# Mutating a nanobody against a Helicobacter GP-PDE domain-containing protein

The target is a GP-PDE domain-containing protein from Helicobacter.

Target sequence: MLILGHPLIPSPRFIFIKNTDDIHSSTNNDIVYFEAHPKNLELAKYCFENSVNFSVVFLLHKTETDIFFLFNAFKPHYYIFKDIKQAITAQSHATNYLLDSKILFSMDLNDTELWEICAKNQIDGVISKDLILLK

Starting nanobody, numbered sequentially: QVQLQESGGGLVQAGGSLRLSCAASGSSISDYLVGWYRQAPGKQRELVAVILKGFSNYADSVKGRFTISRDNAKNTVYLQMDSLRPEDTAVYYCNAIDLYDDGDEYWGQGTQVTVSS

Co-folded model of the target and the binder:
């Protein structure tokens, strides 16, 4: 299971963006991110067409399966979920459809109960909630 | 309240084509996220295609053969299915979701597609 934002484990820098002007250069070590919302589909398309490494964050919206498939057209690096049930559902779809993108659950890394749930459901990884500023 | 009615299913030989329609009534679905799903006997329901305004995507198994489209004047979403294979045999369902209203999700009753060799 992948772990991002642990103090003892190197992780890429996650940069919140609102539009294309927020995209800073350059290196493969940075990942820009934004909400998985229809208003950001053009931003995702731009990132894909310009080889910008990006991730999308699912907030408290319903019906993430269809939104997941829309954004998957643009090959996000990570799909980040703030709800454990949504993360488990997305992981099931990613596994069944053999998708390249990785499913991350955003959590407090000290939450041992959520660790066990993520491991049991074979979630691709977890990310510290402190790296993802969208609430 | 939205009601969805699928049509256009039937029996077709492999290599043939069908066009499914998902007609909505009650309210406009022009801003809804619309998907086509299919379920073969004994299998899980799977997403086939989605459309939201000018954005669409497809399951890999149908990419290049199926085309989803929307006619807002008719309040209808279509699935054009070309180069049909026996593996495409299923009940096809449309699904419409209002992303701005908290989780209202609507399903049609389905239309049978049968592809014979």
């Amino acid at each position: 299971m992948l772990i991002l934002g642990h103090p003892l484990i190197p992780s890429p820098r996650f940069i919140f963006i609102k539009n294309t002007d927020d995209i800073h250069s350059s290196t493969n070590n940075d990942i820009v991110y934004f909400e998985a919302h229809p208003k950001n589909l053009e931003l995702a398309k731009y990132c894909f067409e310009n080889s910008v490494n990006f991730s999308v964050v699912f907030l408290l919206h319903k019906t993430e399966t269809d939104i997941f498939f829309l954004f998957n057209a643009f090959k996000p690096h990570y799909y980040i979920f703030k709800d454990i049930k949504q993360a488990i559902t997305a992981q099931s779809h990613a596994t069944n459809y053999l998708l390249d993108s990785k499913i991350l659950f955003s959590m407090d890394l000290n939450d041992t109960e959520l660790w066990e749930i993520c491991a049991k459901n074979q979630i691709d990884g977890v990310i510290s909630k402190d790296l993802i500023l969208l609430k | 309240q939205v009601q969805l009615q699928e049509s256009g299913g039937g029996l077709v030989q492999a290599g043939g084509s069908l066009r499914l329609s998902c007609a909505a009534s009650g309210s406009s679905i022009s801003d809804y996220l619309v998907g086509w799903y299919r379920q073969a006997p004994g299998k899980q329901r799977e997403l086939v295609a989605v459309i939201l305004k000018g954005f669409s995507n497809y399951a890999d198994s149908v990419k290049g053969r199926f085309t989803i489209s929307r006619d807002n004047a008719k309040n209808t979403v279509y699935l054009q299915m070309d180069s049909l294979r026996p593996e495409d045999t299923a009940v096809y369902y449309c699904n419409a979701i209002d992303l701005y209203d908290d989780g209202d999700e609507y399903w049609g009753q389905g239309t049978q597609v049968t592809v014979s060799s």

None of these binders has been made or tested, so every structure and binding effect is a prediction.

## Trial 1: Asparagine 57 to threonine

The nanobody's Asn57, in CDR2, hydrogen-bonds to the backbone of target Phe69 and rests against Ala73. If I introduce threonine, does binding go down?

Prediction: Yes, it drops. No reliable bound structure emerges. Threonine's shorter side chain may not reach the backbone as the amide does.

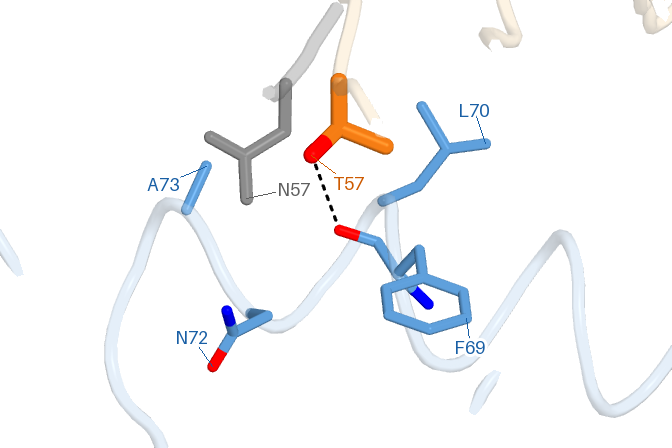
Asparagine 57 (gray) to threonine (orange), with target Phe69, Leu70, Asn72 and Ala73 in blue. Each close-up shows one of several predicted models, with close polar atoms joined by dashes; a bond that most other predictions lack is treated as absent in the text.

## Trial 2: Aspartate 98 to glycine

Asp98, in the nanobody's CDR3, has no consistent contact with the target. Is binding lower or higher with glycine?

Prediction: Neither; essentially the same. Glycine grazes target Thr63, and nanobody Tyr100 leaves target His37. The aspartate seems to contribute little, but the parent stays.

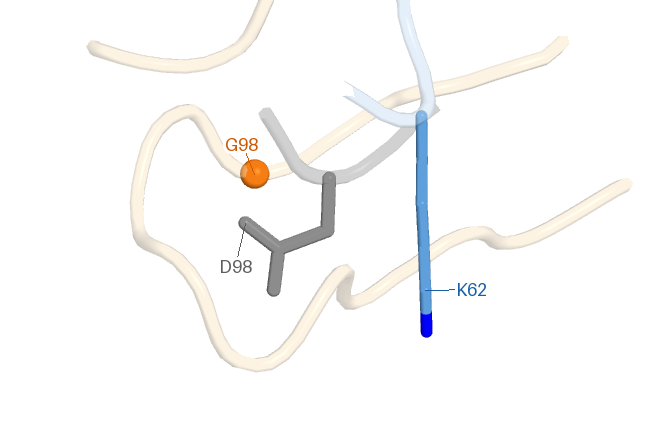
Aspartate 98 to glycine, with target Lys62.

## Trial 3: Asparagine 57 to arginine

Nanobody Asn57 holds the backbone of target Phe69 and touches Ala73. Is an arginine variant worth synthesizing for tighter binding?

Prediction: No, it probably binds worse. Its placement on the target is uncertain. Arginine can donate hydrogen bonds, but is probably too long for a spot that fits a compact amide.

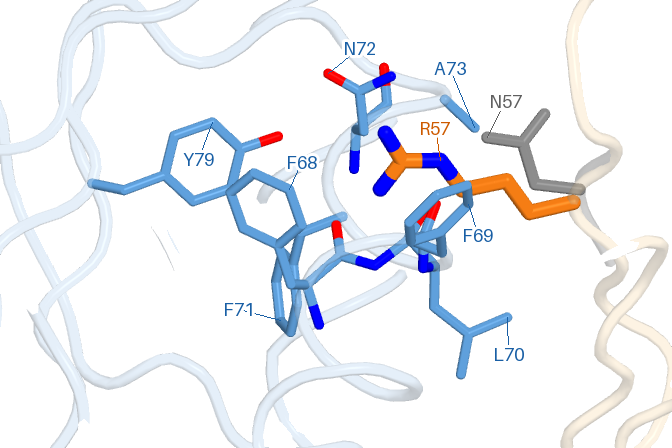
Asparagine 57 to arginine, overlaid on the parent's pose, with target residues including Phe69, Asn72 and Ala73.

## Trial 4: Leucine 52 to glycine

The nanobody's Leu52, in CDR2, lies against target Pro38 and Leu70. Is binding worse or better with glycine?

Prediction: Worse. The variant finds no convincing pose. Removing the side chain likely leaves a hydrophobic gap and loosens the loop.

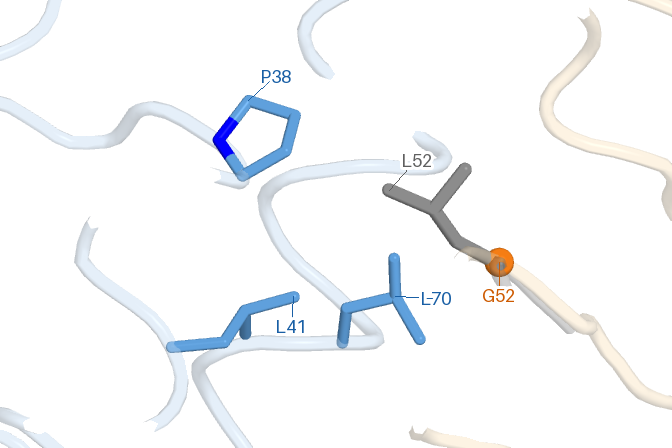
Leucine 52 to glycine, overlaid on the parent's pose, with target Pro38, Leu41 and Leu70.

## Trial 5: Aspartate 98 to isoleucine

Nanobody Asp98 has no regular partner on the target. Would an isoleucine variant outcompete the parent?

Prediction: Plausibly not; they look evenly matched. Isoleucine finds no lasting contact either, which suggests that this side chain lies outside the interface. The parent stays.

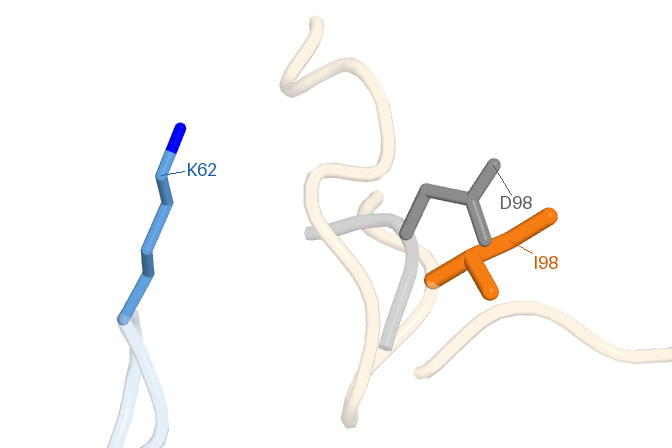
Aspartate 98 to isoleucine, with target Lys62.

## Trial 6: Leucine 99 to tryptophan

Leu99, in the nanobody's CDR3, touches target Pro38 and Ile67. If I introduce tryptophan, does binding go down?

Prediction: No, it goes up a lot. Tryptophan keeps both contacts and adds target His37 and His61. Its broad, flat ring probably covers surface that leucine cannot reach. This variant becomes the parent.

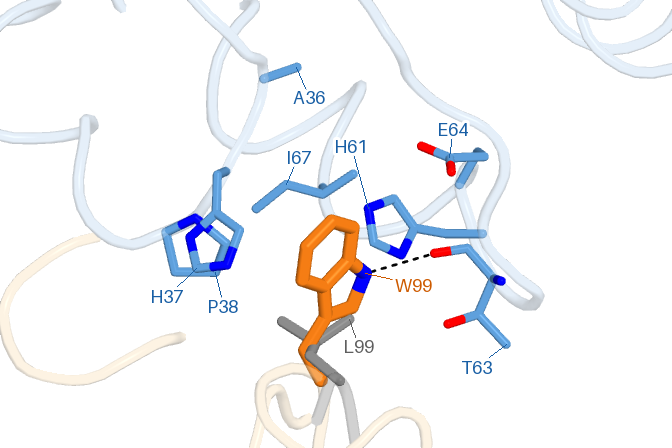
Leucine 99 to tryptophan, with target residues including His37, Pro38, His61 and Ile67.

## Trial 7: Isoleucine 97 to leucine

The nanobody's Ile97, in CDR3, sits against target Thr63. Is binding lower or higher with leucine?

Prediction: Lower. Leucine makes no stable target contact. The two residues are isomers, so shape is the likely cause: isoleucine branches closer to the backbone, which may put its bulk beside Thr63.

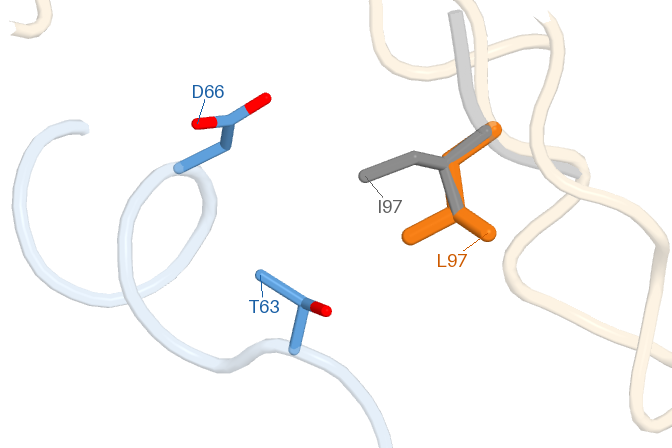
Isoleucine 97 to leucine, with target Thr63 and Asp66.

## Trial 8: Tryptophan 99 to methionine

Nanobody Trp99 spans target His37, Pro38, His61 and Ile67. Is a methionine variant worth synthesizing for tighter binding?

Prediction: No, it probably binds worse. Methionine reaches only Pro38 and Ile67, as leucine did, and nanobody Leu47 loses its backbone hydrogen bond to target Tyr97. A slim hydrophobic chain seems unable to replace the ring.

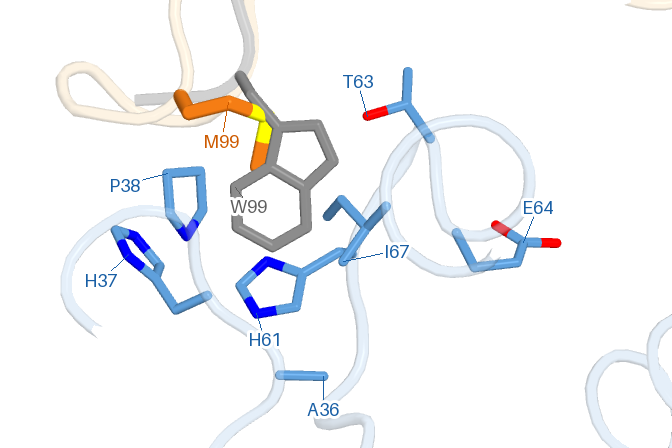
Tryptophan 99 to methionine, with target residues including His37, Pro38, His61 and Ile67.

## Trial 9: Serine 56 to tyrosine

Ser56, in the nanobody's CDR2, only brushes target Leu70 and Ala73. Is binding worse or better with tyrosine?

Prediction: Better. Tyrosine touches the same pair just as lightly, while nanobody Ile97 gains contact with target Asp66. The local contacts do not explain the gain, which may be indirect. This variant becomes the parent.

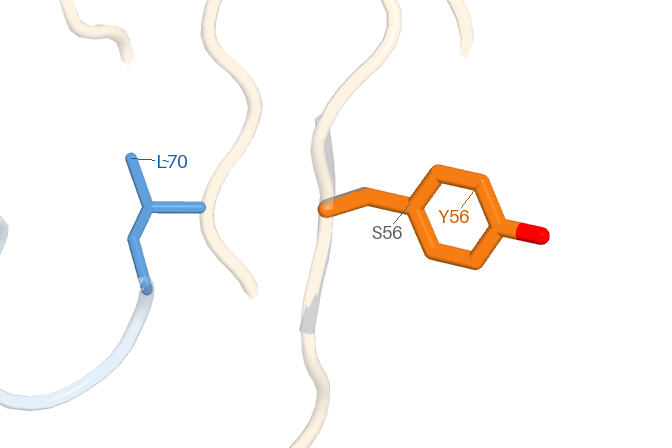
Serine 56 to tyrosine, with target Leu70.

## Trial 10: Aspartate 102 to tyrosine

The nanobody's Asp102, in CDR3, skims target His61 and Lys62. Would a tyrosine variant outcompete the parent?

Prediction: No, plausibly it would lose. Tyrosine settles on no target residue, and nanobody Tyr100 comes away from target His37. Aspartate's negative charge may suit the nearby lysine or help shape the loop.

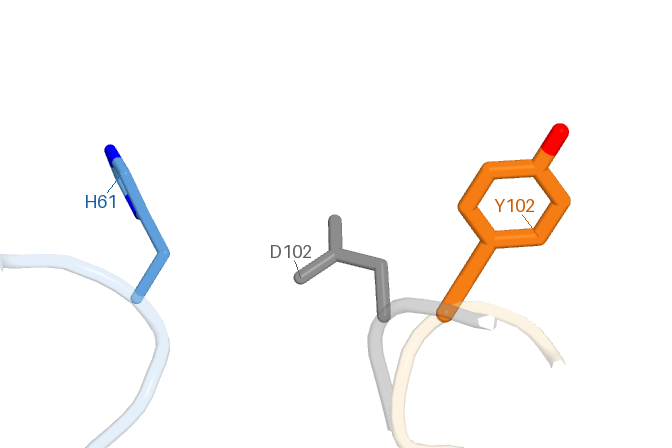
Aspartate 102 to tyrosine, with target His61.

## Trial 11: Leucine 33 to tyrosine

Leu33, in the nanobody's CDR1, meets target Asp66, Ile67 and Leu70. If I introduce tyrosine, does binding go down?

Prediction: Yes, it drops. Tyrosine touches the same residues, but nanobody Val50 loses contact with target Asp66. The larger ring may crowd this part of the interface.

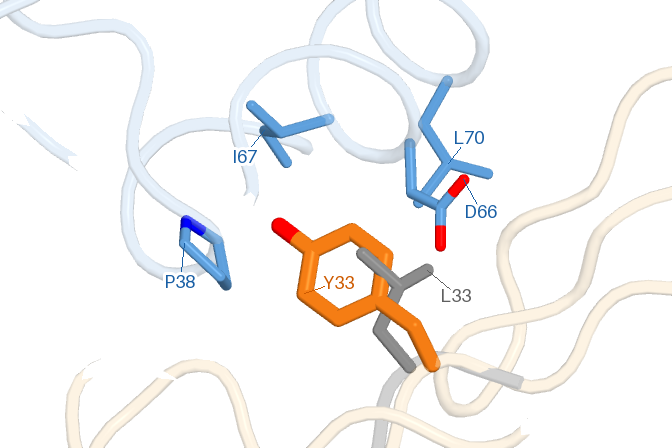
Leucine 33 to tyrosine, with target Pro38, Asp66, Ile67 and Leu70.

## Trial 12: Asparagine 57 to phenylalanine

In the current parent, Asn57 hydrogen-bonds to the backbone of target Phe69 and leans on both Phe69 and Ala73. Is binding lower or higher with phenylalanine?

Prediction: Much lower. The ring touches only Phe69 and cannot make the hydrogen bond. Nanobody Val50 also loses target Phe69, and nanobody Ile97 loses target Asp66. Together with threonine and arginine, this suggests that the position needs both asparagine's size and its amide.

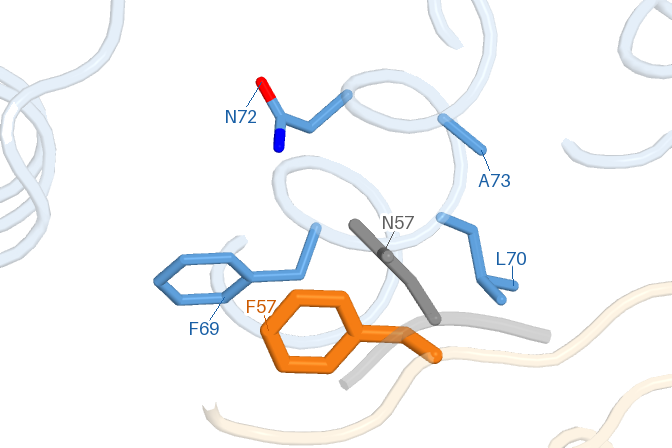
Asparagine 57 to phenylalanine, with target Phe69, Leu70, Asn72 and Ala73.

## Trial 13: Valine 50 to isoleucine

The nanobody's Val50, in CDR2, nestles against target Asp66, Phe69 and Leu70. Is an isoleucine variant worth synthesizing for tighter binding?

Prediction: No, it probably binds far worse. Isoleucine loses Phe69, nanobody Trp99 loses target His61, and nanobody Glu105 moves near the similarly charged target Asp66. One extra carbon in a snug site may be enough to shift the whole fit.

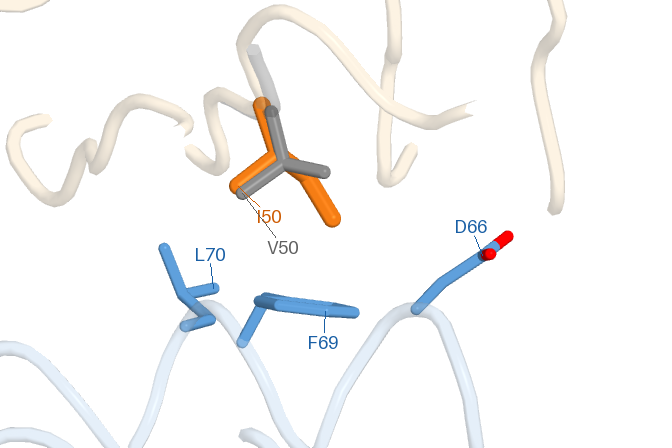
Valine 50 to isoleucine, with target Asp66, Phe69 and Leu70.

## Trial 14: Leucine 33 to isoleucine

Nanobody Leu33 rests on target Asp66, Ile67 and Leu70. Is binding worse or better with isoleucine?

Prediction: Better. Isoleucine gives up Ile67, but the nanobody's framework gains contacts: Tyr37 with target Thr65, and Leu47 with target Asp66. Nanobody Asn57 adds a hydrogen bond to target Asn72. In exchange, nanobody Trp99 loses target His61 and Ile67, and nanobody Tyr100 loses target His37.

A compact, branched residue may let the nanobody settle against the target helix in a way that tyrosine does not. This variant becomes the parent.

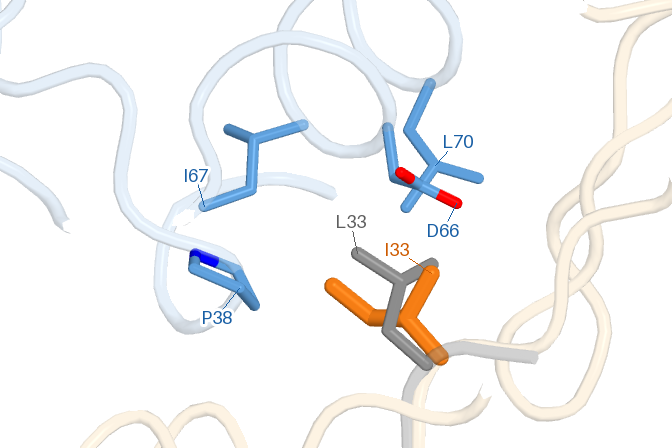
Leucine 33 to isoleucine, with target Pro38, Asp66, Ile67 and Leu70.

## Trial 15: Phenylalanine 55 to tyrosine

Phe55, in the nanobody's CDR2, covers target Leu41, Glu42, Lys45 and Phe74. Would a tyrosine variant outcompete the parent?

Prediction: Plausibly not; they look evenly matched. Tyrosine keeps Leu41 and Phe74 but lets go of Glu42 and Lys45, suggesting that the hydrophobic pair matters more. The parent stays.

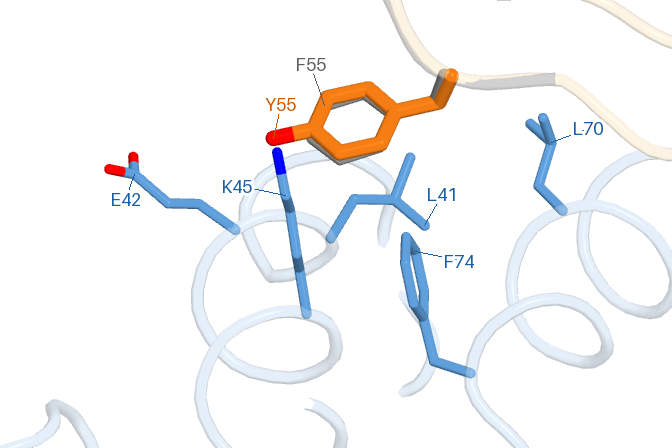
Phenylalanine 55 to tyrosine, with target Leu41, Glu42, Lys45, Leu70 and Phe74.

## What this target wants

The best design carries three mutations: leucine 33 to isoleucine, serine 56 to tyrosine and leucine 99 to tryptophan. Its interface is confidently modelled, and it is predicted to bind far better than the starting nanobody.

Final sequence: QVQLQESGGGLVQAGGSLRLSCAASGSSISDYIVGWYRQAPGKQRELVAVILKGFYNYADSVKGRFTISRDNAKNTVYLQMDSLRPEDTAVYYCNAIDWYDDGDEYWGQGTQVTVSS

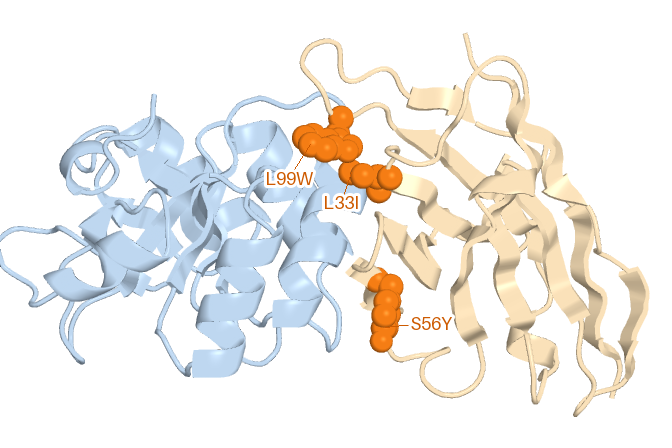
The final complex, with the target pale blue, the nanobody pale orange and the mutated side chains as orange spheres.

The predictions favor a close fit along the target helix from Thr65 to Phe74. Nanobody Ile33, Leu47, Val50 and Leu52 supply aliphatic packing around target Phe69 and Leu70. Nanobody Tyr37 and Asn95 hydrogen-bond to target Asp66, and nanobody Asn57 to target Asn72 and the Phe69 backbone.

At the edges, they favor aromatic nanobody residues: tryptophan at 99 against target His37 and Pro38, either phenylalanine or tyrosine at 55 against target Leu41 and Phe74, and, for less clear reasons, tyrosine at 56. Isoleucine suits position 97, beside target Thr63, while position 98 tolerates both replacements tried.

The predictions argue against replacing the nanobody's Asn57, adding bulk at 33 or 50, stripping the side chain at 52, or trading Asp102 for tyrosine. Even swaps among valine, leucine and isoleucine deserve care, because the modelled interface responds to their exact shape.